The target was arsenate reductase (glutaredoxin) from Bacteroidota.

Target sequence: MITIYHNPRCSKSREAIKFLDEKKVPYKIVEYLKQTPDKNALKTLLNKLHCKPIDVVRKNEELFKTHFKNKNFTDEEWIDIIVQHPILLERPIVEKNYKALIARPTEKIVELL

Starting antibody Fv, numbered sequentially along each chain: VH: QVQLVQSGAEVKKPGSSVKVSCKASGGNFRKFTISWVRQAPGQGLEWMGWIFPLAGTTNYAQKFQGRVIITADESSNTAYMELNSLKSEDTAVYYCAKISLDYYNSSGSFFTPVLDIWGQGTMVTVSS VL: DIVLTQTPLSLPVSLGDQASISCRSSQSLNDSSGKADLHWYLQKPGQSPKLLIYKASNRASGVPDRFSGSGSGTDFTLKISRVEAEDLGVYFCSQGDYEPRYTFGAGTKLELK

Modelled complex:
């Protein structure tokens, strides 16, 4: 079962949904802005992504520029920040079993199929 | 164990300001999100806003936007709530409370922003 | 804003009675897993509120098993199987949405007949 971490206001996130629909792949949606992964779930997802927390932070967000730019936080602190401010999480993230990826470009999703 | 201890009761005149303190002990203050909730005599609970000291970020209820300032001092592990332009209807007990980042259930794994530790409350009376 | 409506506002009981308190939300509180972000607090006389139930049905640490919560969507219930003197006070339902912004019901006063 594929899970997509989705923001419907994001074009790349909508593109990933369209890609899965066209491939007739069953999937589950998590709208992470409304239902945010907790610290343990985020740690598990980062392990599947093979990423540090900072690598999945959206640095073009105004929130990042005003409060986080040029500051140093530990990995654990970044996890706390992302849970408190899920707008900072890069999307879409697509997860299957023990693997996950950021679907940028969208075609990366085939790596999970 | 985390404890939140608030400053003492205050009597204020209309048009003035009040600044209530909330000192945390135990745990890691930088990572606490501290919320402020008030309760007018005989009334229910009303959320005012919170601060996340690690990030220095705040969120204010629309009703209090422009009148409330929530700050934190990491060196003293103390959060502050300042309410300006006081009116008689601002007479209330003001609570600080910690938002928990650690509550979850095993089937969901989603962040559950509950207020798990509360301060003792601070009575603020606004009278002429 | 989400409005929470509690009924009854006052609930007179005798010790040993079963008590039932209702909370209705203006919008669905379900998360993507079908669990609901509805919480219950007890404020005993002269005390600050204390968390009882989180996510509709989970008892907070140290809460006796005579307390149970149920419901989903917009309709929620808190039950006390056998009321004890220490259970008297005002019960509030609450929700915290994804940013989080909190709202509370008006409260239900559990009091002796």
């Amino acid at each position: 079962m594929i899970t997509i971490y989705h923001n419907p206001r994001c074009s790349k996130s909508r593109e990933a949904i369209k890609f899965l629909d066209e491939k007739k792949v069953p999937y589950k949606i998590v709208e992470y802005l409304k239902q945010t992964p907790d610290k343990n779930a985020l740690k598990t997802l980062l392990n599947k992504l093979h990423c540090k927390p900072i690598d999945v932070v959206r640095k073009n967000e105004e929130l990042f520029k005003t409060h986080f730019k040029n500051k140093n936080f530990t990995d654990e602190e970044w996890i706390d920040i992302i849970v408190q401010h899920p707008i900072l999480l890069e999307r879409p993230i697509v997860e299957k079993n023990y693997k996950a990826l950021i679907a940028r470009p969208t075609e990366k999703i085939v790596e999970l199929l | 164990q985390v404890q939140l201890v608030q400053s003492g009761a205050e009597v204020k005149k209309p048009g003035s300001s009040v600044k209530v303190s909330c000192k945390a002990s135990g745990g890691n203050f930088r990572k606490f999100t501290i919320s402020w909730v008030r309760q007018a005599p005989g009334q229910g609970l009303e959320w005012m806003g919170w601060i996340f000291p690690l990030a220095g970020t705040t969120n204010y209820a629309q009703k209090f936007q422009g009148r409330v300032i929530i700050t934190a001092d990491e060196s003293s592990n103390t959060a502050y709530m300042e309410l300006n332009s006081l009116k008689s209807e601002d007479t209330a007990v003001y609570y600080c409370a910690k938002i928990s980042l650690d509550y979850y259930n095993s089937s969901g794994s989603f962040f559950t922003p509950v207020l798990d530790i509360w301060g003792q409350g601070t009575m603020v009376t606004v009278s002429s | 804003d989400i409005v929470l409506t509690q009924t009854p506002l006052s609930l007179p009981v005798s010790l040993g009675d079963q008590a039932s308190i209702s909370c209705r939300s203006s919008q669905s509180l379900n998360d993507s897993s079908g669990k609901a972000d509805l919480h219950w607090y007890l404020q005993k006389p002269g005390q600050s509120p204390k968390l009882l139930i989180y996510k509709a049905s989970n008892r907070a640490s140290g809460v006796p098993d005579r307390f149970s919560g149920s419901g989903s969507g917009t309709d929620f219930t808190l039950k006390i199987s056998r009321v004890e003197a220490e259970d008297l006070g005002v019960y509030f339902c609450s929700q915290g949405d994804y940013e989080p912004r909190y709202t509370f019901g008006a409260g239900t006063k559990l009091e002796l007949k």

Every structure and every change in binding here was predicted by a computational model, and none was measured.

## Design 1: heavy 54, light 37

It would seem that heavy p.Leu54His / light p.Asp37Gln left predicted affinity far lower. Leu54, in CDR-H2, had rested against target Phe73, Glu77 and Ile81, while light Asp37 only grazed target Gln35. A polar histidine may suit that largely greasy patch poorly, but the model could not place this variant reliably, so its contacts were unknown.

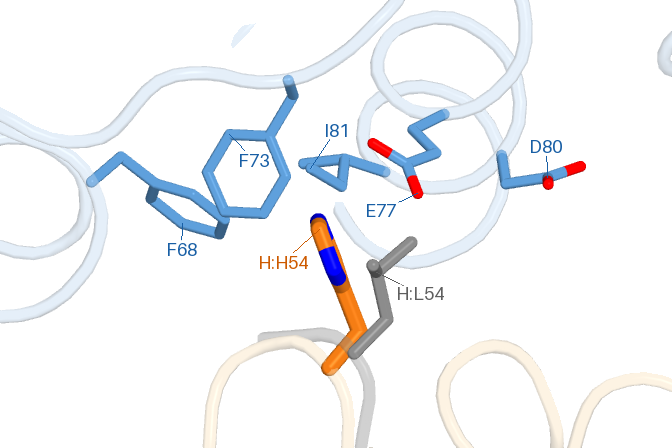
Heavy p.Leu54His overlaid on the earlier pose, with the old side chain gray, the new one orange, and target residues including Phe73, Glu77 and Ile81 blue. Throughout, dashed lines are the polar contacts of just the one model drawn; a bond that most other predictions lack is treated as absent in the text.

## Design 2: heavy 101 and 109

With heavy p.Leu101Lys / p.Ser109Asn in place, the binder appeared to match the baseline in the model. In CDR-H3, Lys101 turned a glancing contact with target Gln84 into packing and a hydrogen bond. Asn109 kept the backbone-to-backbone bond to target Asp38, which needs no particular side chain. Neither edit was kept.

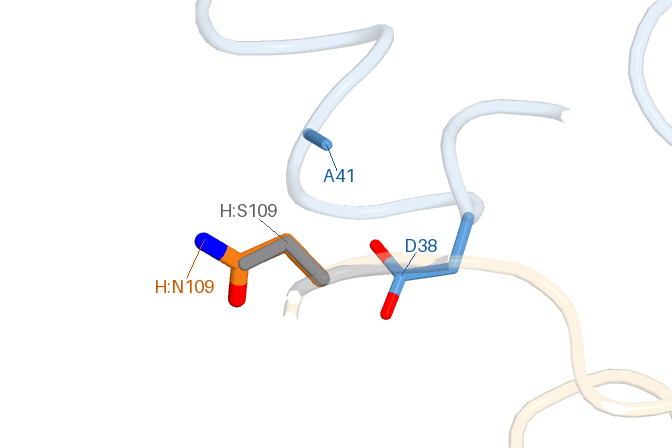
Heavy p.Ser109Asn beside target Asp38 and Ala41.

## Design 3: heavy 31 and 54

With heavy p.Lys31Pro / p.Leu54Val, the binder was predicted to grip the target worse. Uncharged proline gave up the CDR-H1 salt bridge to target Asp80, and the shorter valine held target Phe73 and Ile81 but lost Glu77. New packing of heavy Leu101 against Asp80 apparently did not compensate.

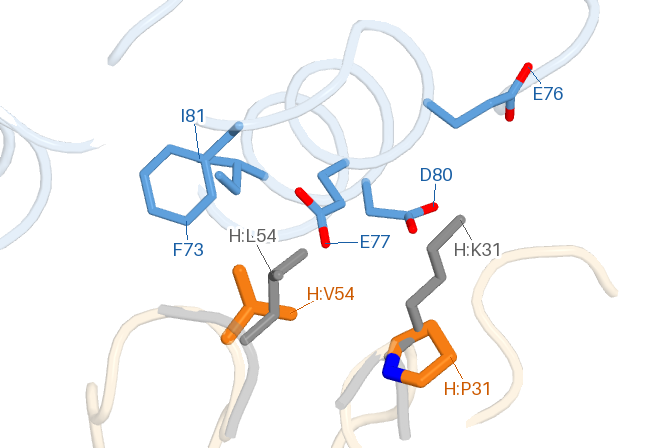
Heavy p.Lys31Pro / p.Leu54Val with target Phe73, Glu77, Asp80 and Ile81.

## Design 4: heavy 56 and 110

Heavy p.Gly56Asp / p.Phe110Ile seemed to leave computed affinity lower. Position 56, in CDR-H2, only brushed target His67 either way. In CDR-H3, Ile110 kept target Gln35 but lost Val30, perhaps because it lacked the ring's reach.

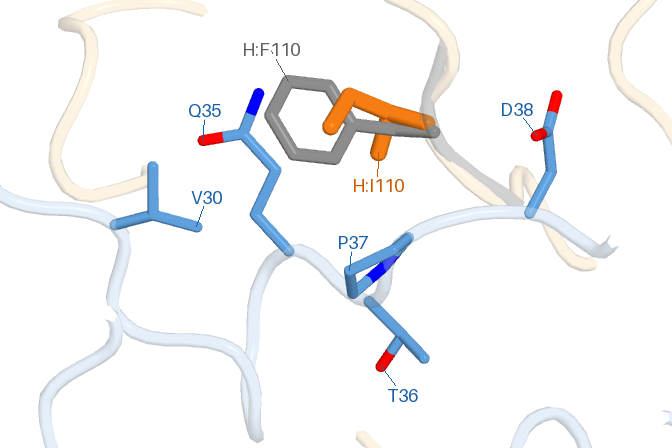
Heavy p.Phe110Ile near target Val30 and Gln35.

## Design 5: heavy 111

With heavy p.Phe111Ile in place, the binder was predicted to outbind the baseline, and it became the new one. This CDR-H3 position kept its backbone bond and packing with target Thr36, while trading target Val83 for Asp38. Heavy Leu101 also settled against target Gln84. The compact, branched side chain may have let the loop sit more snugly.

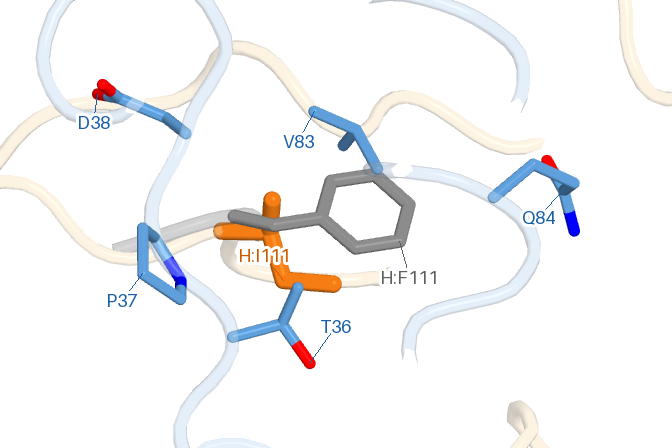
Heavy p.Phe111Ile among target Thr36, Asp38 and Val83.

## Design 6: heavy 54 and 111

With heavy p.Leu54Phe / p.Ile111Ser, the modelled binder gripped far worse. Ser111 retained the backbone bond to target Thr36 but no longer packed against it or Asp38. Phe54 added target Asp80 to the leucine's contacts. Lost hydrophobic bulk at 111, crowding at 54, or both could have been responsible.

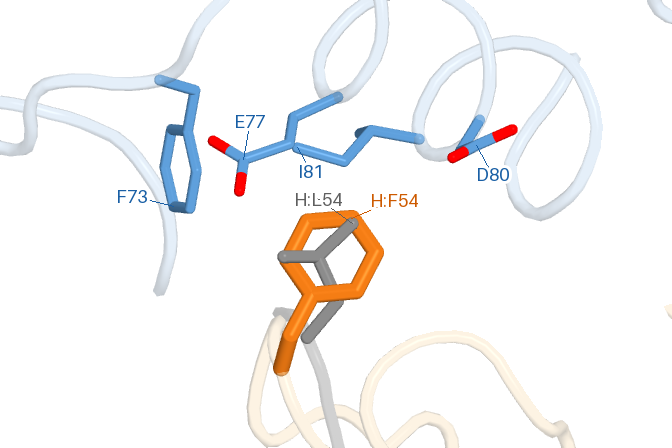
Heavy p.Leu54Phe with target Phe73, Glu77, Asp80 and Ile81.

## Design 7: heavy 30 and 33

It would seem that heavy p.Arg30Ser / p.Thr33Ala sent predicted affinity sharply down. Two polar links from CDR-H1 vanished together. Serine could not replace arginine's salt bridge to target Glu77, and alanine had no hydroxyl to maintain the hydrogen bond to target Gln84.

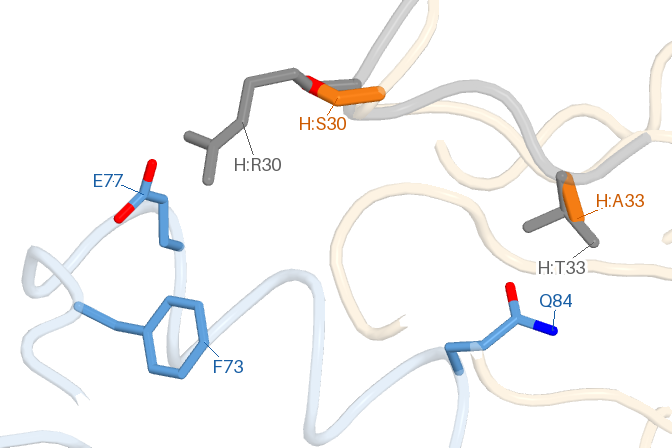
Heavy p.Arg30Ser / p.Thr33Ala near target Glu77 and Gln84.

## Design 8: heavy 104, light 98

With heavy p.Tyr104Ile / light p.Tyr98Ile in place, computed binding roughly matched the baseline, which stayed. Heavy 104 lost only a faint contact with target Asp38. Light 98, in CDR-L3, switched from target Leu33 to Gln84, suggesting that neither ring was essential.

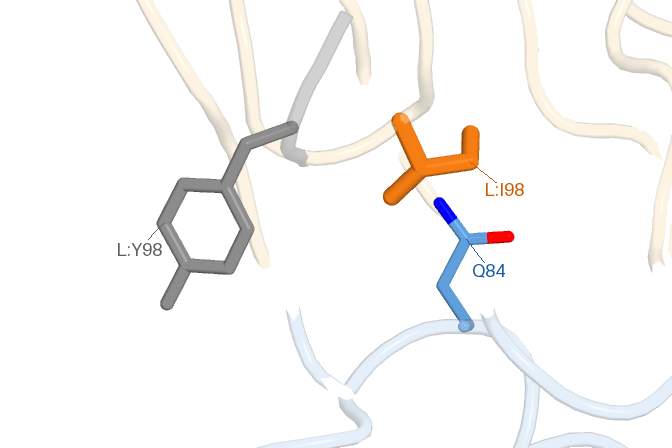
Light p.Tyr98Ile beside target Gln84, with the old binder overlaid on the new pose.

## Design 9: heavy 110, light 32

With heavy p.Phe110Tyr / light p.Ser32Thr, the predicted grip was about the same, and neither edit was kept. Tyrosine preserved the ring's packing against target Val30, Gln35 and Thr36. In CDR-L1, Thr32 kept one hydrogen bond to Gln35, lost the one involving backbone, and picked up packing with target Glu31.

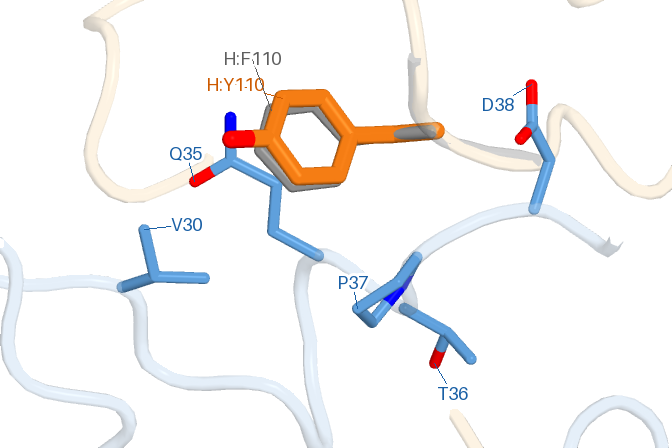
Heavy p.Phe110Tyr against target Val30, Gln35 and Thr36.

## Design 10: heavy 103 and 109

Heavy p.Tyr103Asn / p.Ser109Arg seemed to leave predicted affinity higher, and both CDR-H3 edits joined the baseline. Tyr103 had lacked a stable partner, whereas Asn103 packed against target Asp38 and hydrogen-bonded to it. Arg109 kept the backbone bond to Asp38, and heavy Phe110 gained target Pro37. Positive charge might suit the acidic neighbour, but no salt bridge appeared, and neither edit could be credited alone.

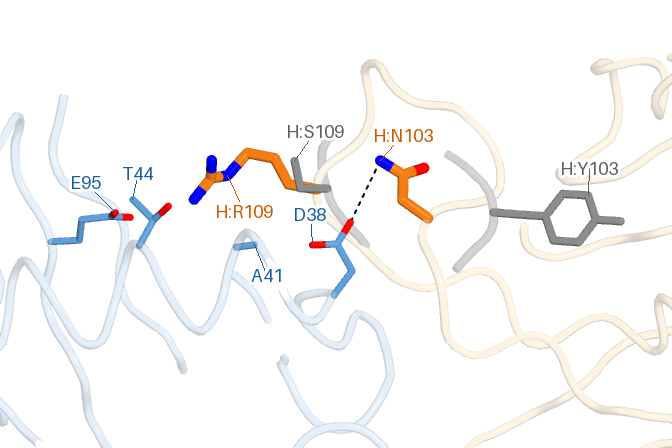
Heavy p.Tyr103Asn / p.Ser109Arg around target Asp38, Ala41, Thr44 and Glu95.

## Design 11: heavy 33 and 52

With heavy p.Thr33Arg / p.Phe52Leu in place, the binder fell far short of the baseline in predicted binding. Arg33 still hydrogen-bonded to target Gln84 but stopped packing against it. In CDR-H2, Leu52 kept Gln84 but lost target Asp80 and Ile81, suggesting that a broad ring covered this helix better. Heavy Trp50 also lost Gln84, and light Tyr98 lost target Leu33.

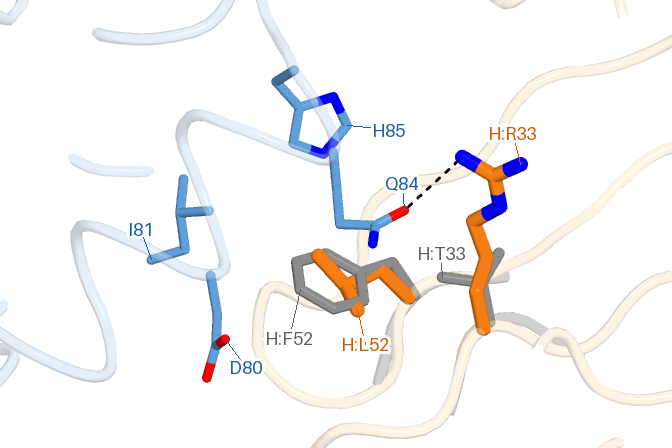
Heavy p.Thr33Arg / p.Phe52Leu facing target Asp80, Ile81, Gln84 and His85.

## Design 12: heavy 30 and 55

With heavy p.Arg30Asn / p.Ala55Ser, the binder was expected to grip worse. Ser55 lay against target Phe68 as alanine had, but neutral Asn30 lost the salt bridge to target Glu77. That echoed design 7, although a hydroxyl beside Phe68 might also have carried a cost.

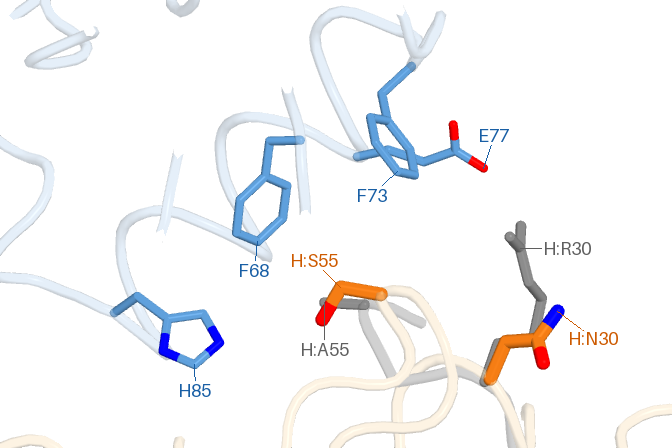
Heavy p.Arg30Asn / p.Ala55Ser near target Phe68 and Glu77.

## Design 13: heavy 101 and 113

It would seem that heavy p.Leu101Lys / p.Pro113Arg raised computed affinity, and both were carried forward. Lys101 exchanged packing on target Gln84 for a hydrogen bond, while Arg113 reached from CDR-H3 to hydrogen-bond with target Thr36, where proline had made no lasting contact. Light Ser32 and Ser33 gained bonds to target Glu31 and Gln35 respectively, though heavy Trp50 came away from Gln84 and light Tyr98 from target Lys34. Lys101 had brought no net gain in design 2, which hinted at Arg113, but the partner edit and baseline differed.

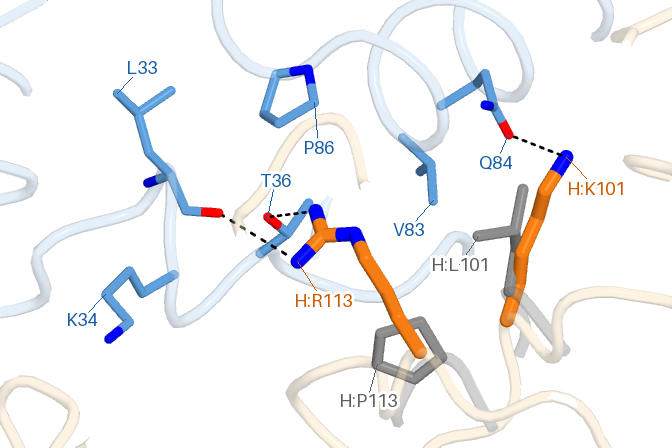
Heavy p.Leu101Lys / p.Pro113Arg with target Thr36 and Gln84.

## Design 14: heavy 33, light 31

With heavy p.Thr33Asp / light p.Asp31Leu in place, the modelled binder badly underperformed the baseline. Asp33 kept threonine's contacts with target Gln84, and Leu31, in CDR-L1, still packed against target Gln35. Elsewhere, heavy Phe110 lost target Pro37 and light Ser32 lost target Glu31, while light Tyr98 gained target Pro86 and Ile87. These shifts did not clearly explain so large a drop, though burying a charge at heavy 33 might have contributed.

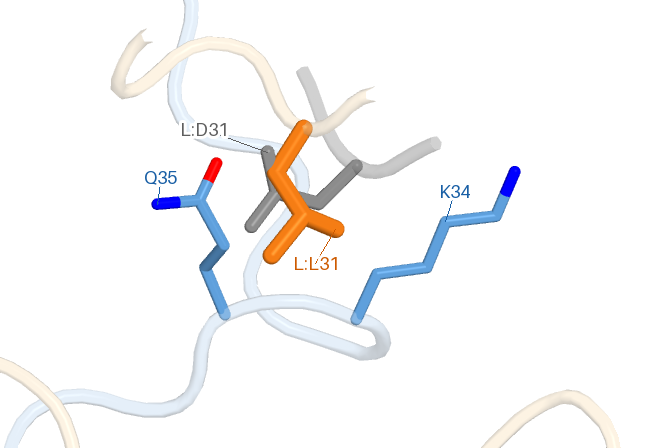
Light p.Asp31Leu beside target Lys34 and Gln35.

## What the target favored

Design 13 was the best overall, carrying heavy p.Leu101Lys / p.Tyr103Asn / p.Ser109Arg / p.Phe111Ile / p.Pro113Arg, all in CDR-H3. It was predicted to bind far better than the start, with a confidently modelled interface.

Its sequence: VH: QVQLVQSGAEVKKPGSSVKVSCKASGGNFRKFTISWVRQAPGQGLEWMGWIFPLAGTTNYAQKFQGRVIITADESSNTAYMELNSLKSEDTAVYYCAKISKDNYNSSGRFITRVLDIWGQGTMVTVSS VL: DIVLTQTPLSLPVSLGDQASISCRSSQSLNDSSGKADLHWYLQKPGQSPKLLIYKASNRASGVPDRFSGSGSGTDFTLKISRVEAEDLGVYFCSQGDYEPRYTFGAGTKLELK

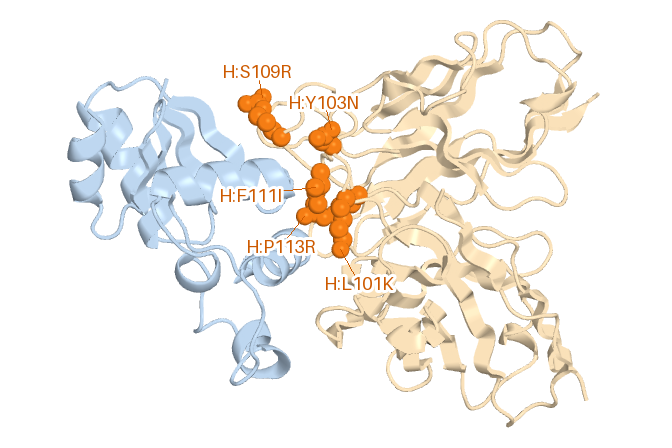
The whole final complex, with the target pale blue, the binder pale orange and the changed side chains as orange spheres.

Along the target's helix from Glu77 to Gln84, the predictions favored positive charges at heavy 30 and 31, facing Glu77 and Asp80. They also favored a small, neutral hydrogen bonder at heavy 33, an aromatic ring at heavy 52 and leucine at heavy 54.

Along the target's Gln35 to Asp38 loop, they favored backbone bonds from heavy 109 and 111, an aromatic ring at 110 and a compact hydrophobe at 111. The preferred design added hydrogen-bonding side chains at heavy 101, 103 and 113 for target Gln84, Asp38 and Thr36, while CDR-L1 held Gln35 and Glu31.

The predictions argued against removing either salt bridge, shrinking the rings at heavy 52 or 110, putting serine at heavy 111, or replacing heavy Thr33 or Leu54. Each of those warnings came from paired edits, and only the gain from heavy p.Phe111Ile was seen in isolation.